The starting design is a 68-residue helical minibinder set against bacterial 6,7-dimethyl-8-ribityllumazine synthase.

Starting design: GYSEESIANATGEDNPEQNRQVAEYMIETVRREGREAFEEFKRFLEEGEGHVRRFSELLLAALEEIVR

Target: MATYQGDLSGQGLHIGIVVARFNEFVTSHLLAGARDALLRHGVAEGDIDVAWVPGSFEVPWAARRLAASGRYDAIVCLGCLIRGATSHYDLIAAEAARGIGAVGQESGVPAIFGVVTAESIEQAIERAGTKQGNKGADAAVSAIEMANLSRALEGRGRRRRRPPAPPAGPPPTQ

The two are predicted to dock like this:
Amino acid sequence: MATYQGDLSGQGLHIGIVVARFNEFVTSHLLAGARDALLRHGVAEGDIDVAWVPGSFEVPWAARRLAASGRYDAIVCLGCLIRGATSHYDLIAAEAARGIGAVGQESGVPAIFGVVTAESIEQAIERAGTKQGNKGADAAVSAIEMANLSRALEGRGRRRRRPPAPPAGPPPTQ
Amino acid sequence: GYSEESIANATGEDNPEQNRQVAEYMIETVRREGREAFEEFKRFLEEGEGHVRRFSELLLAALEEIVR
């Protein structure tokens, strides 16, 4: 039985962050928490890139562009949706979650859902660095774990080390 | 697609009503819970960057007056 786990060392990882500007008071603290967590786990400051988008609906689009670039080991996706303060709350929350999930599945680059979905501003603040921790920081730690898991599944424990099969036809001249 | 959230909130700026709600919540909490809440919010507000820095600084000053 083989067990694959991503460790929590950020050494050598490149991380892209997408952050929604809507509800910026909250999302700026999610970003600060994410950046702090990445640095504390060993990601170099120069290896963290941030893209701001207008709202949580645009987060999957930017995350896909970053993932497709080939520059990042994982993407952290940050936003904040507060029921009653956001038109079409349920629609936007569902599309953000689906879209971010699709980025990871389609690109092979982990895309981490760090969007706060809250019933009130108090609940949102509680999850952005006060009583309930920081969801941005948690997303950053998950990104490190998933980046390292991705490397273990694809590259580090590589199946490329399997022996070459013998030629089926005439041997190559070597 | 394009963002319906961006369109639906397309005055495009910080939400002054949200800032008022944040201030009301923190002021009421510090009045009720005192210095412990103040110290938690101070740490939180000092981490604010960029577009929220001015609001965060003004709010922190108001909370300091409550606890001295």

The binder's second, third and fourth helices gather around target F25 and reach the neighboring stretch from target I121 to K131, while its first helix lies against target F22. Every structure and binding effect described here is predicted by computation, and none is measured.

What happens when the binder takes Y25L in helix 2 and F44Q in helix 3?

Prediction: The calculation strongly disfavors this mutant. Binder Y25 originally rests against target E122 and I125, and binder F44 against target F25, H29, I125 and A128 to T130. Losing both rings may weaken this packing, but the mutant cannot be placed reliably. The start remains the running best.

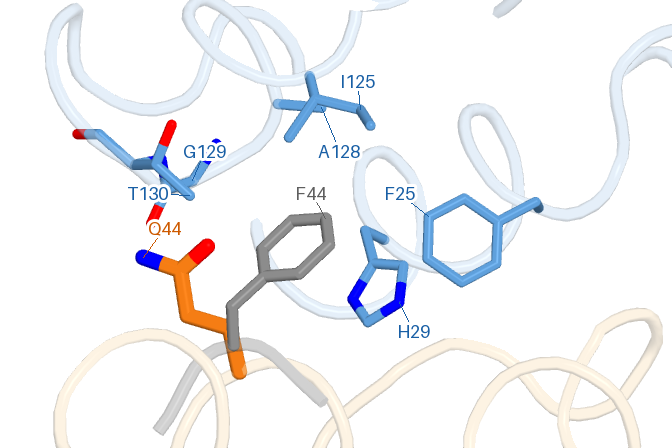
F44Q overlaid on the starting pose, with the old side chain gray, the new one orange, and target residues including F25, H29 and I125 blue. The close-ups each come from a single predicted structure, whose polar contacts are dashed; a bond that most other predictions lack is treated as absent in the text.

What about F44M alone?

Prediction: It comes out far ahead and becomes the running best. Methionine keeps most of the ring's partners, losing target G129 and a backbone hydrogen bond to target H29. The binder shifts, giving up contacts with target F22 while its Q18 gains hydrogen bonds to the backbone of target E24 and F25. A flexible nonpolar chain may let it settle better.

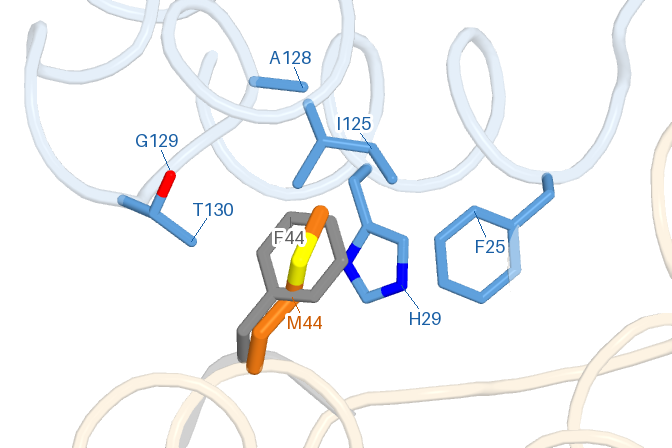
F44M beside target F25, H29, I125 and T130.

How does V52F in helix 4 fare?

Prediction: The modelled interaction gets weaker. Both side chains meet target E24 and F25, but phenylalanine loses target S28, and binder Q18 loses its bond to the target F25 backbone. The ring may be too bulky here.

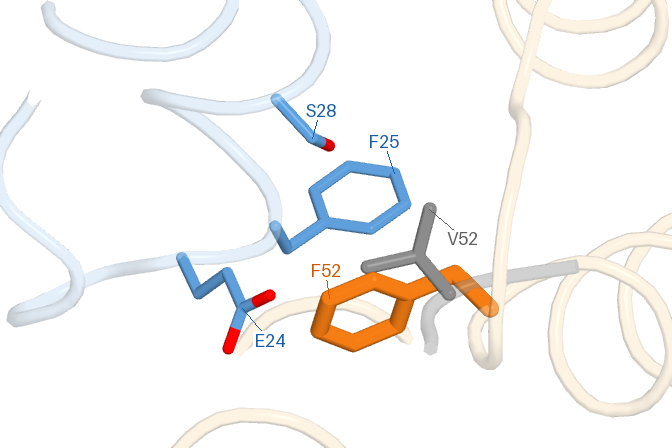
V52F beside target E24, F25 and S28.

And V52H, together with the loop replacement E13R?

Prediction: This pair comes out behind. E13R removes a negative charge near target E24, but binder H52 only grazes that residue and abandons the valine's other contacts. Binder Q18 also loses its bonds to the target backbone. These losses plausibly outweigh any relief of repulsion.

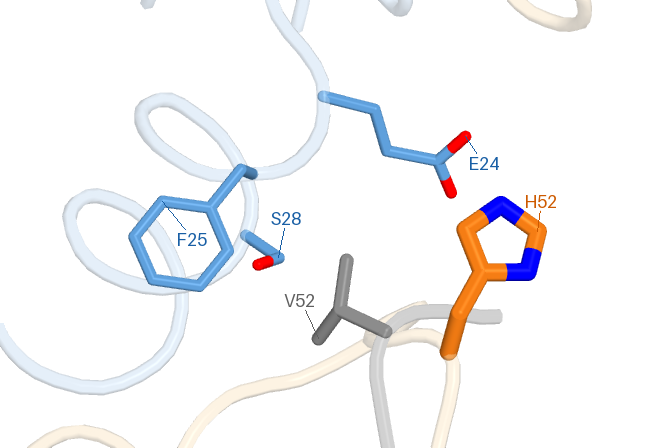
V52H with target E24, F25 and S28.

What follows from Q18E in helix 2 and H51N in the loop before helix 4?

Prediction: The effect is positive, and both replacements enter the running best. Binder E18 gives up a hydrogen bond to target N23 but bonds to the backbone of target V26 as well as E24 and F25. A carboxylate suits the exposed backbone NH groups at the start of a helix, which may explain the gain. Binder N51 retains histidine's hydrogen bond to target E24.

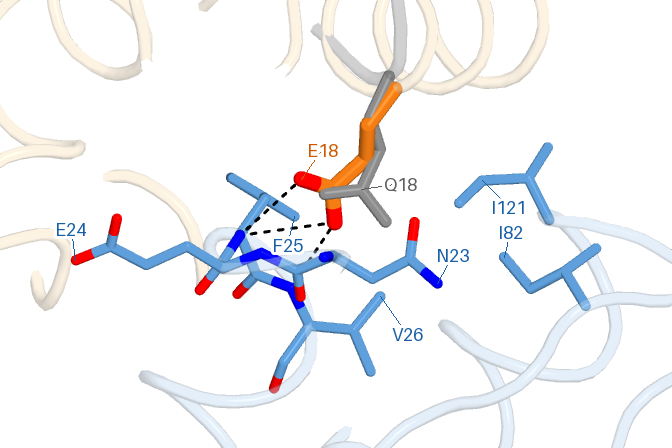
Q18E beside target N23, E24, F25 and V26.

What if the binder now takes Y25F and, in helix 4, F55I?

Prediction: The modelled interaction gets much weaker. Without its hydroxyl, the binder's ring at 25 still meets target E122 and I125, whereas binder I55 loses the contact with target F25. That points toward position 55, though the pair does not isolate it.

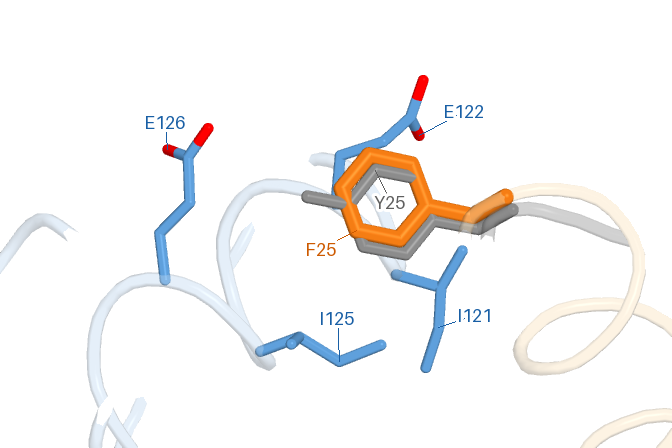
Binder Y25F beside target I121, E122, I125 and E126.

How do E40N and M44H, both in helix 3, compare?

Prediction: They fall far behind the running best. Binder E40 lies against target T130 and hydrogen-bonds to the target K131 backbone; the shorter asparagine holds neither. Binder H44 bonds to the target A128 backbone but loses target I125, perhaps a poor trade in a largely nonpolar site.

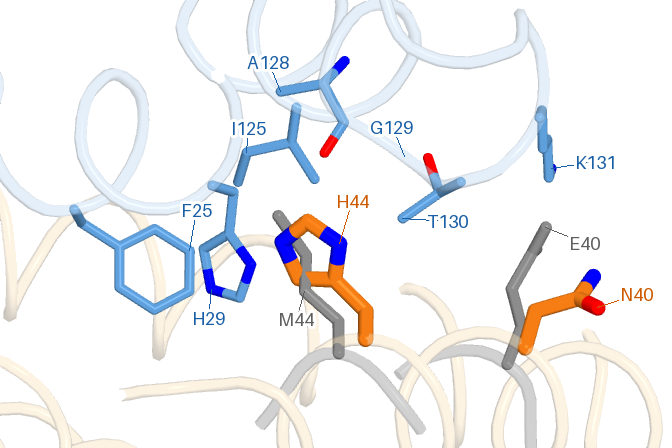
M44H and E40N with target I125, A128, T130 and K131.

What do M44Y and F55L do together?

Prediction: Their effect is strongly negative. Tyrosine keeps methionine's partners and bonds to the target A128 backbone, and leucine still meets target F25. However, binder M26 loses target I125, and binder E40 lets go of the target loop. The larger residue at 44 may displace its neighbors.

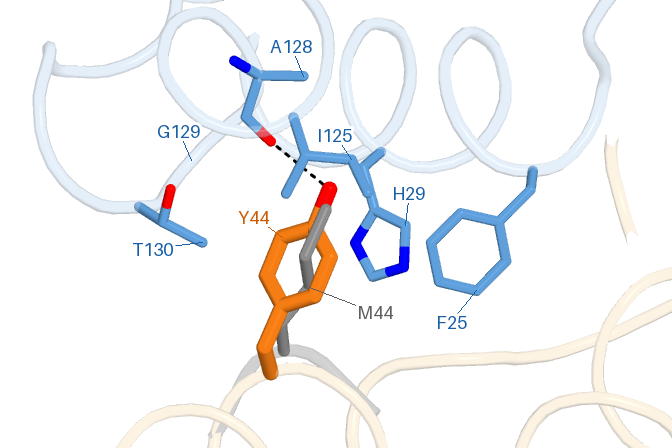
M44Y among target F25, H29, I125 and A128.

What about the reversal E18Q, paired with Q21E?

Prediction: The calculation disfavors it. Binder Q18 regains its hydrogen bond to target N23 but loses the target V26 backbone, while binder E21 only brushes target I121, where glutamine rested. This fits a preference for glutamate at 18, although again the replacement has company.

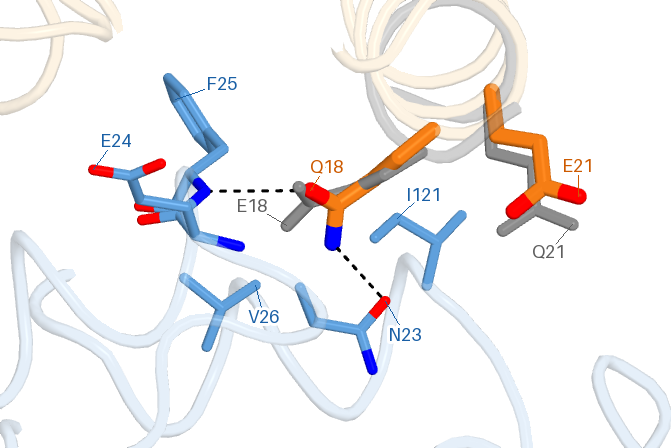
E18Q and Q21E with target N23 to V26 and I121.

What does reversing a charge with E33K do?

Prediction: The modelled interaction is essentially unchanged, and the running best stays. A salt bridge to target K131 gives way to neighboring positive charges. That bridge comes and goes among earlier models, so it may contribute little.

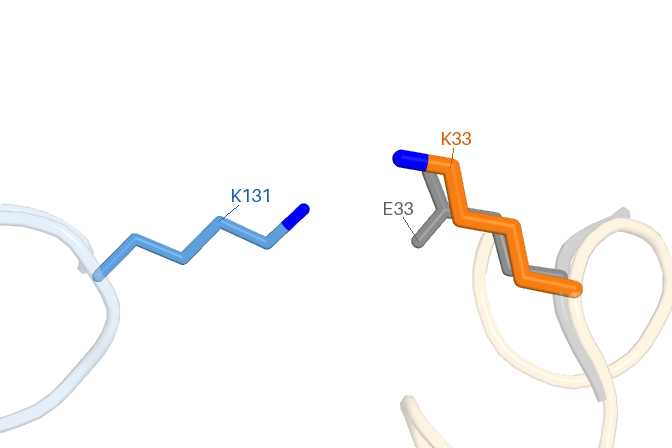
E33K beside target K131.

And the neutral replacement E33N?

Prediction: It comes out level and is not kept. Asparagine loses the bridge and finds no lasting target partner. With negative, positive and neutral residues faring alike, charge here seems unimportant.

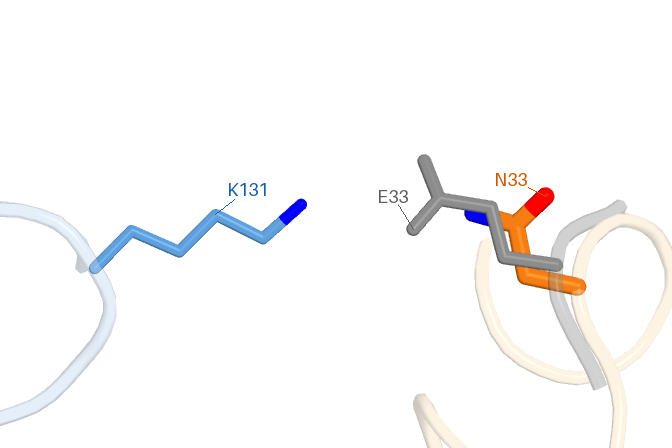
E33N beside target K131.

How does M26F in helix 2 fare with the loop replacement G48A?

Prediction: The mutant comes out behind. Binder F26 keeps methionine's contacts with target F25 and I125, and alanine, like glycine, hardly reaches target H29. Binder E18, however, loses its hold on target F25 and bonds to the target N23 backbone, suggesting an indirect cost of added bulk.

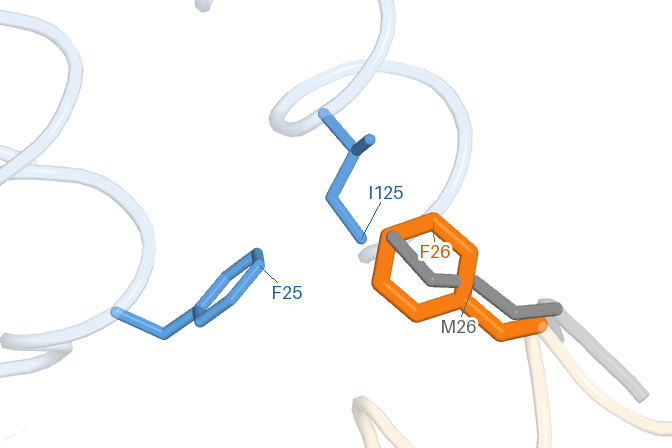
M26F beside target F25 and I125.

What about G48S with its neighbor E47R?

Prediction: The calculation favors this pair, and both pass into the running best. Binder S48 hydrogen-bonds to target H29, offering a hydroxyl that glycine and alanine lack. Binder R47 remains as marginal to that histidine as glutamate was. The new bond is a plausible cause, but the charge reversal may also contribute.

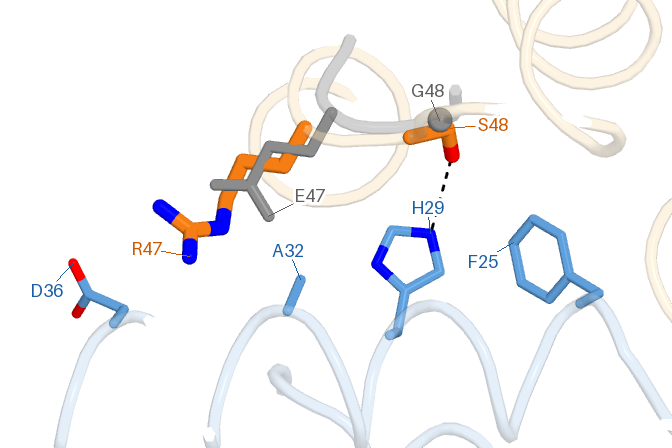
G48S and E47R with target F25, H29, A32 and D36.

Where do E40H and M44Q leave the design?

Prediction: Far behind. Histidine preserves glutamate's contacts with target T130 and K131, but glutamine loses target F25 and I125 while bonding to the target A128 backbone. A polar amide appears to be a poor substitute for methionine's thioether.

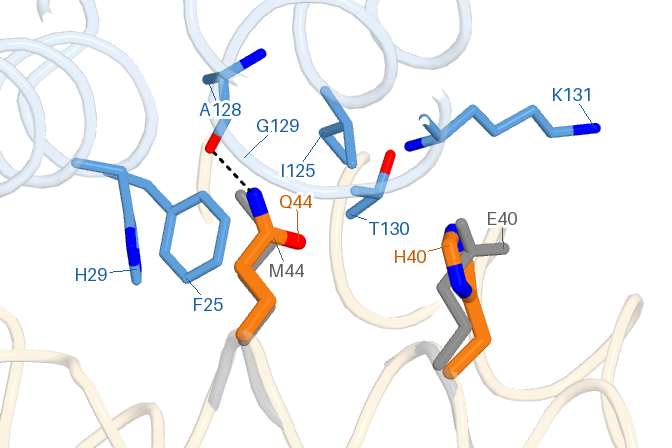
M44Q and E40H with target F25, I125, A128, T130 and K131.

What happens with M44S and L45I?

Prediction: The effect is large and negative. Binder M44 and L45 both lie against target F25, and serine is probably too short and polar to cover methionine's site. No dependable placement emerges, so the new contacts are unknown.

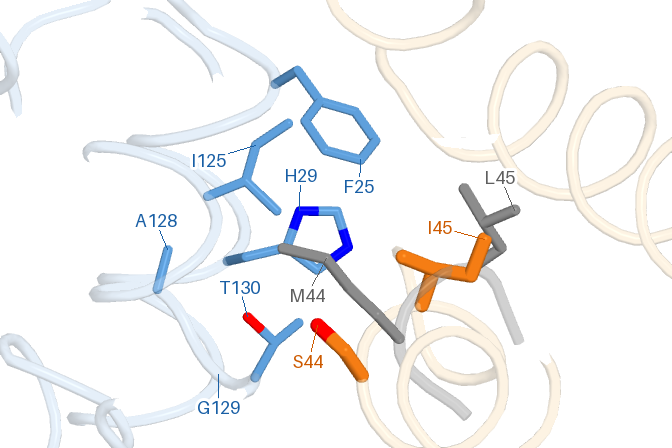
M44S and L45I with target F25, H29 and I125.

And with E40R and F55E?

Prediction: This mutant is heavily disfavored, and its position on the target is uncertain. It replaces the glutamate holding target T130 and K131 and puts a charge where a ring met target F25. Either could be costly.

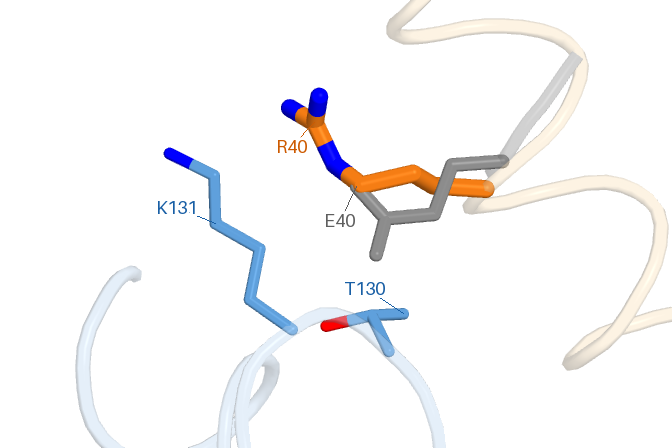
E40R with target T130 and K131.

How do the nonpolar replacements M44L and V52M fare?

Prediction: The modelled interaction weakens. Leucine loses target I125 and A128, while binder M52 keeps valine's partners. The binder shifts, and its E18 loses backbone bonds to target E24 and F25. Shape seems to matter alongside nonpolar character.

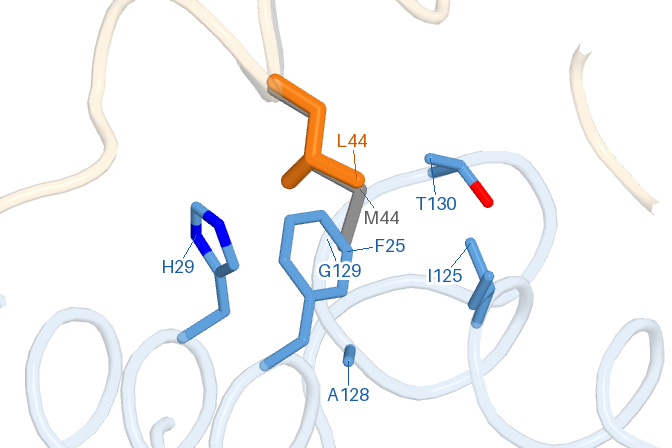
M44L among target F25, H29, I125 and A128.

What comes of N15K in a loop and Q21I in helix 2?

Prediction: The effect is about neutral, so neither is kept. Binder K15 reaches target R21, which asparagine did not, but brings like charges together. Isoleucine retains target I121. As the binder shifts, its E18 trades backbone bonds to target F25 and V26 for target N23; gains and losses may cancel.

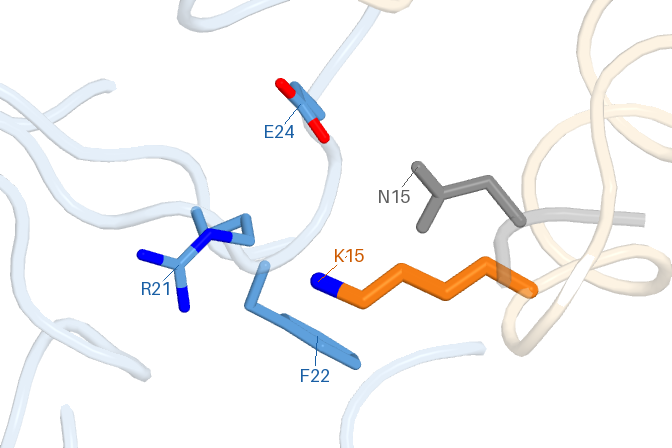
N15K beside target R21, F22 and E24.

The best design overall carries Q18E, F44M, E47R, G48S and H51N. It comes out far ahead of the start in the prediction, with a confidently modelled interface.

Final design: GYSEESIANATGEDNPEENRQVAEYMIETVRREGREAFEEFKRMLERSEGNVRRFSELLLAALEEIVR

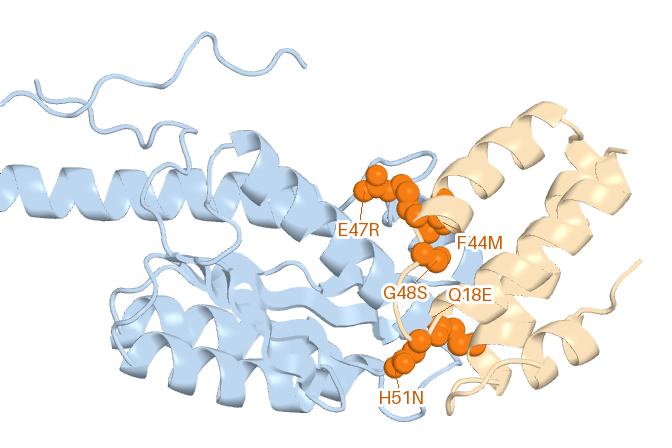
The final complex, with the target pale blue, the binder pale orange, and side chains differing from the start as orange spheres.

What, then, does this target want? The predictions favor a nonpolar surface around target F25, built from binder V22, M26, M44, L45, V52 and F55, with binder Y25 against target E122 and I125. The clearest preferences are flexible methionine at 44, spanning target F25 and I125, and compact valine at 52.

Around this core, the favored polar residues are binder E18 at the backbone of target E24 to V26, binder E40 at the target K131 backbone, binder S48 at target H29, and binder N51 at target E24, although their support comes from paired replacements. Charge at binder position 33 matters little. The predictions argue against aromatic, polar or branched residues at 44, added bulk at 26 or 52, and losing the ring at 55, with most of these warnings also resting on pairs.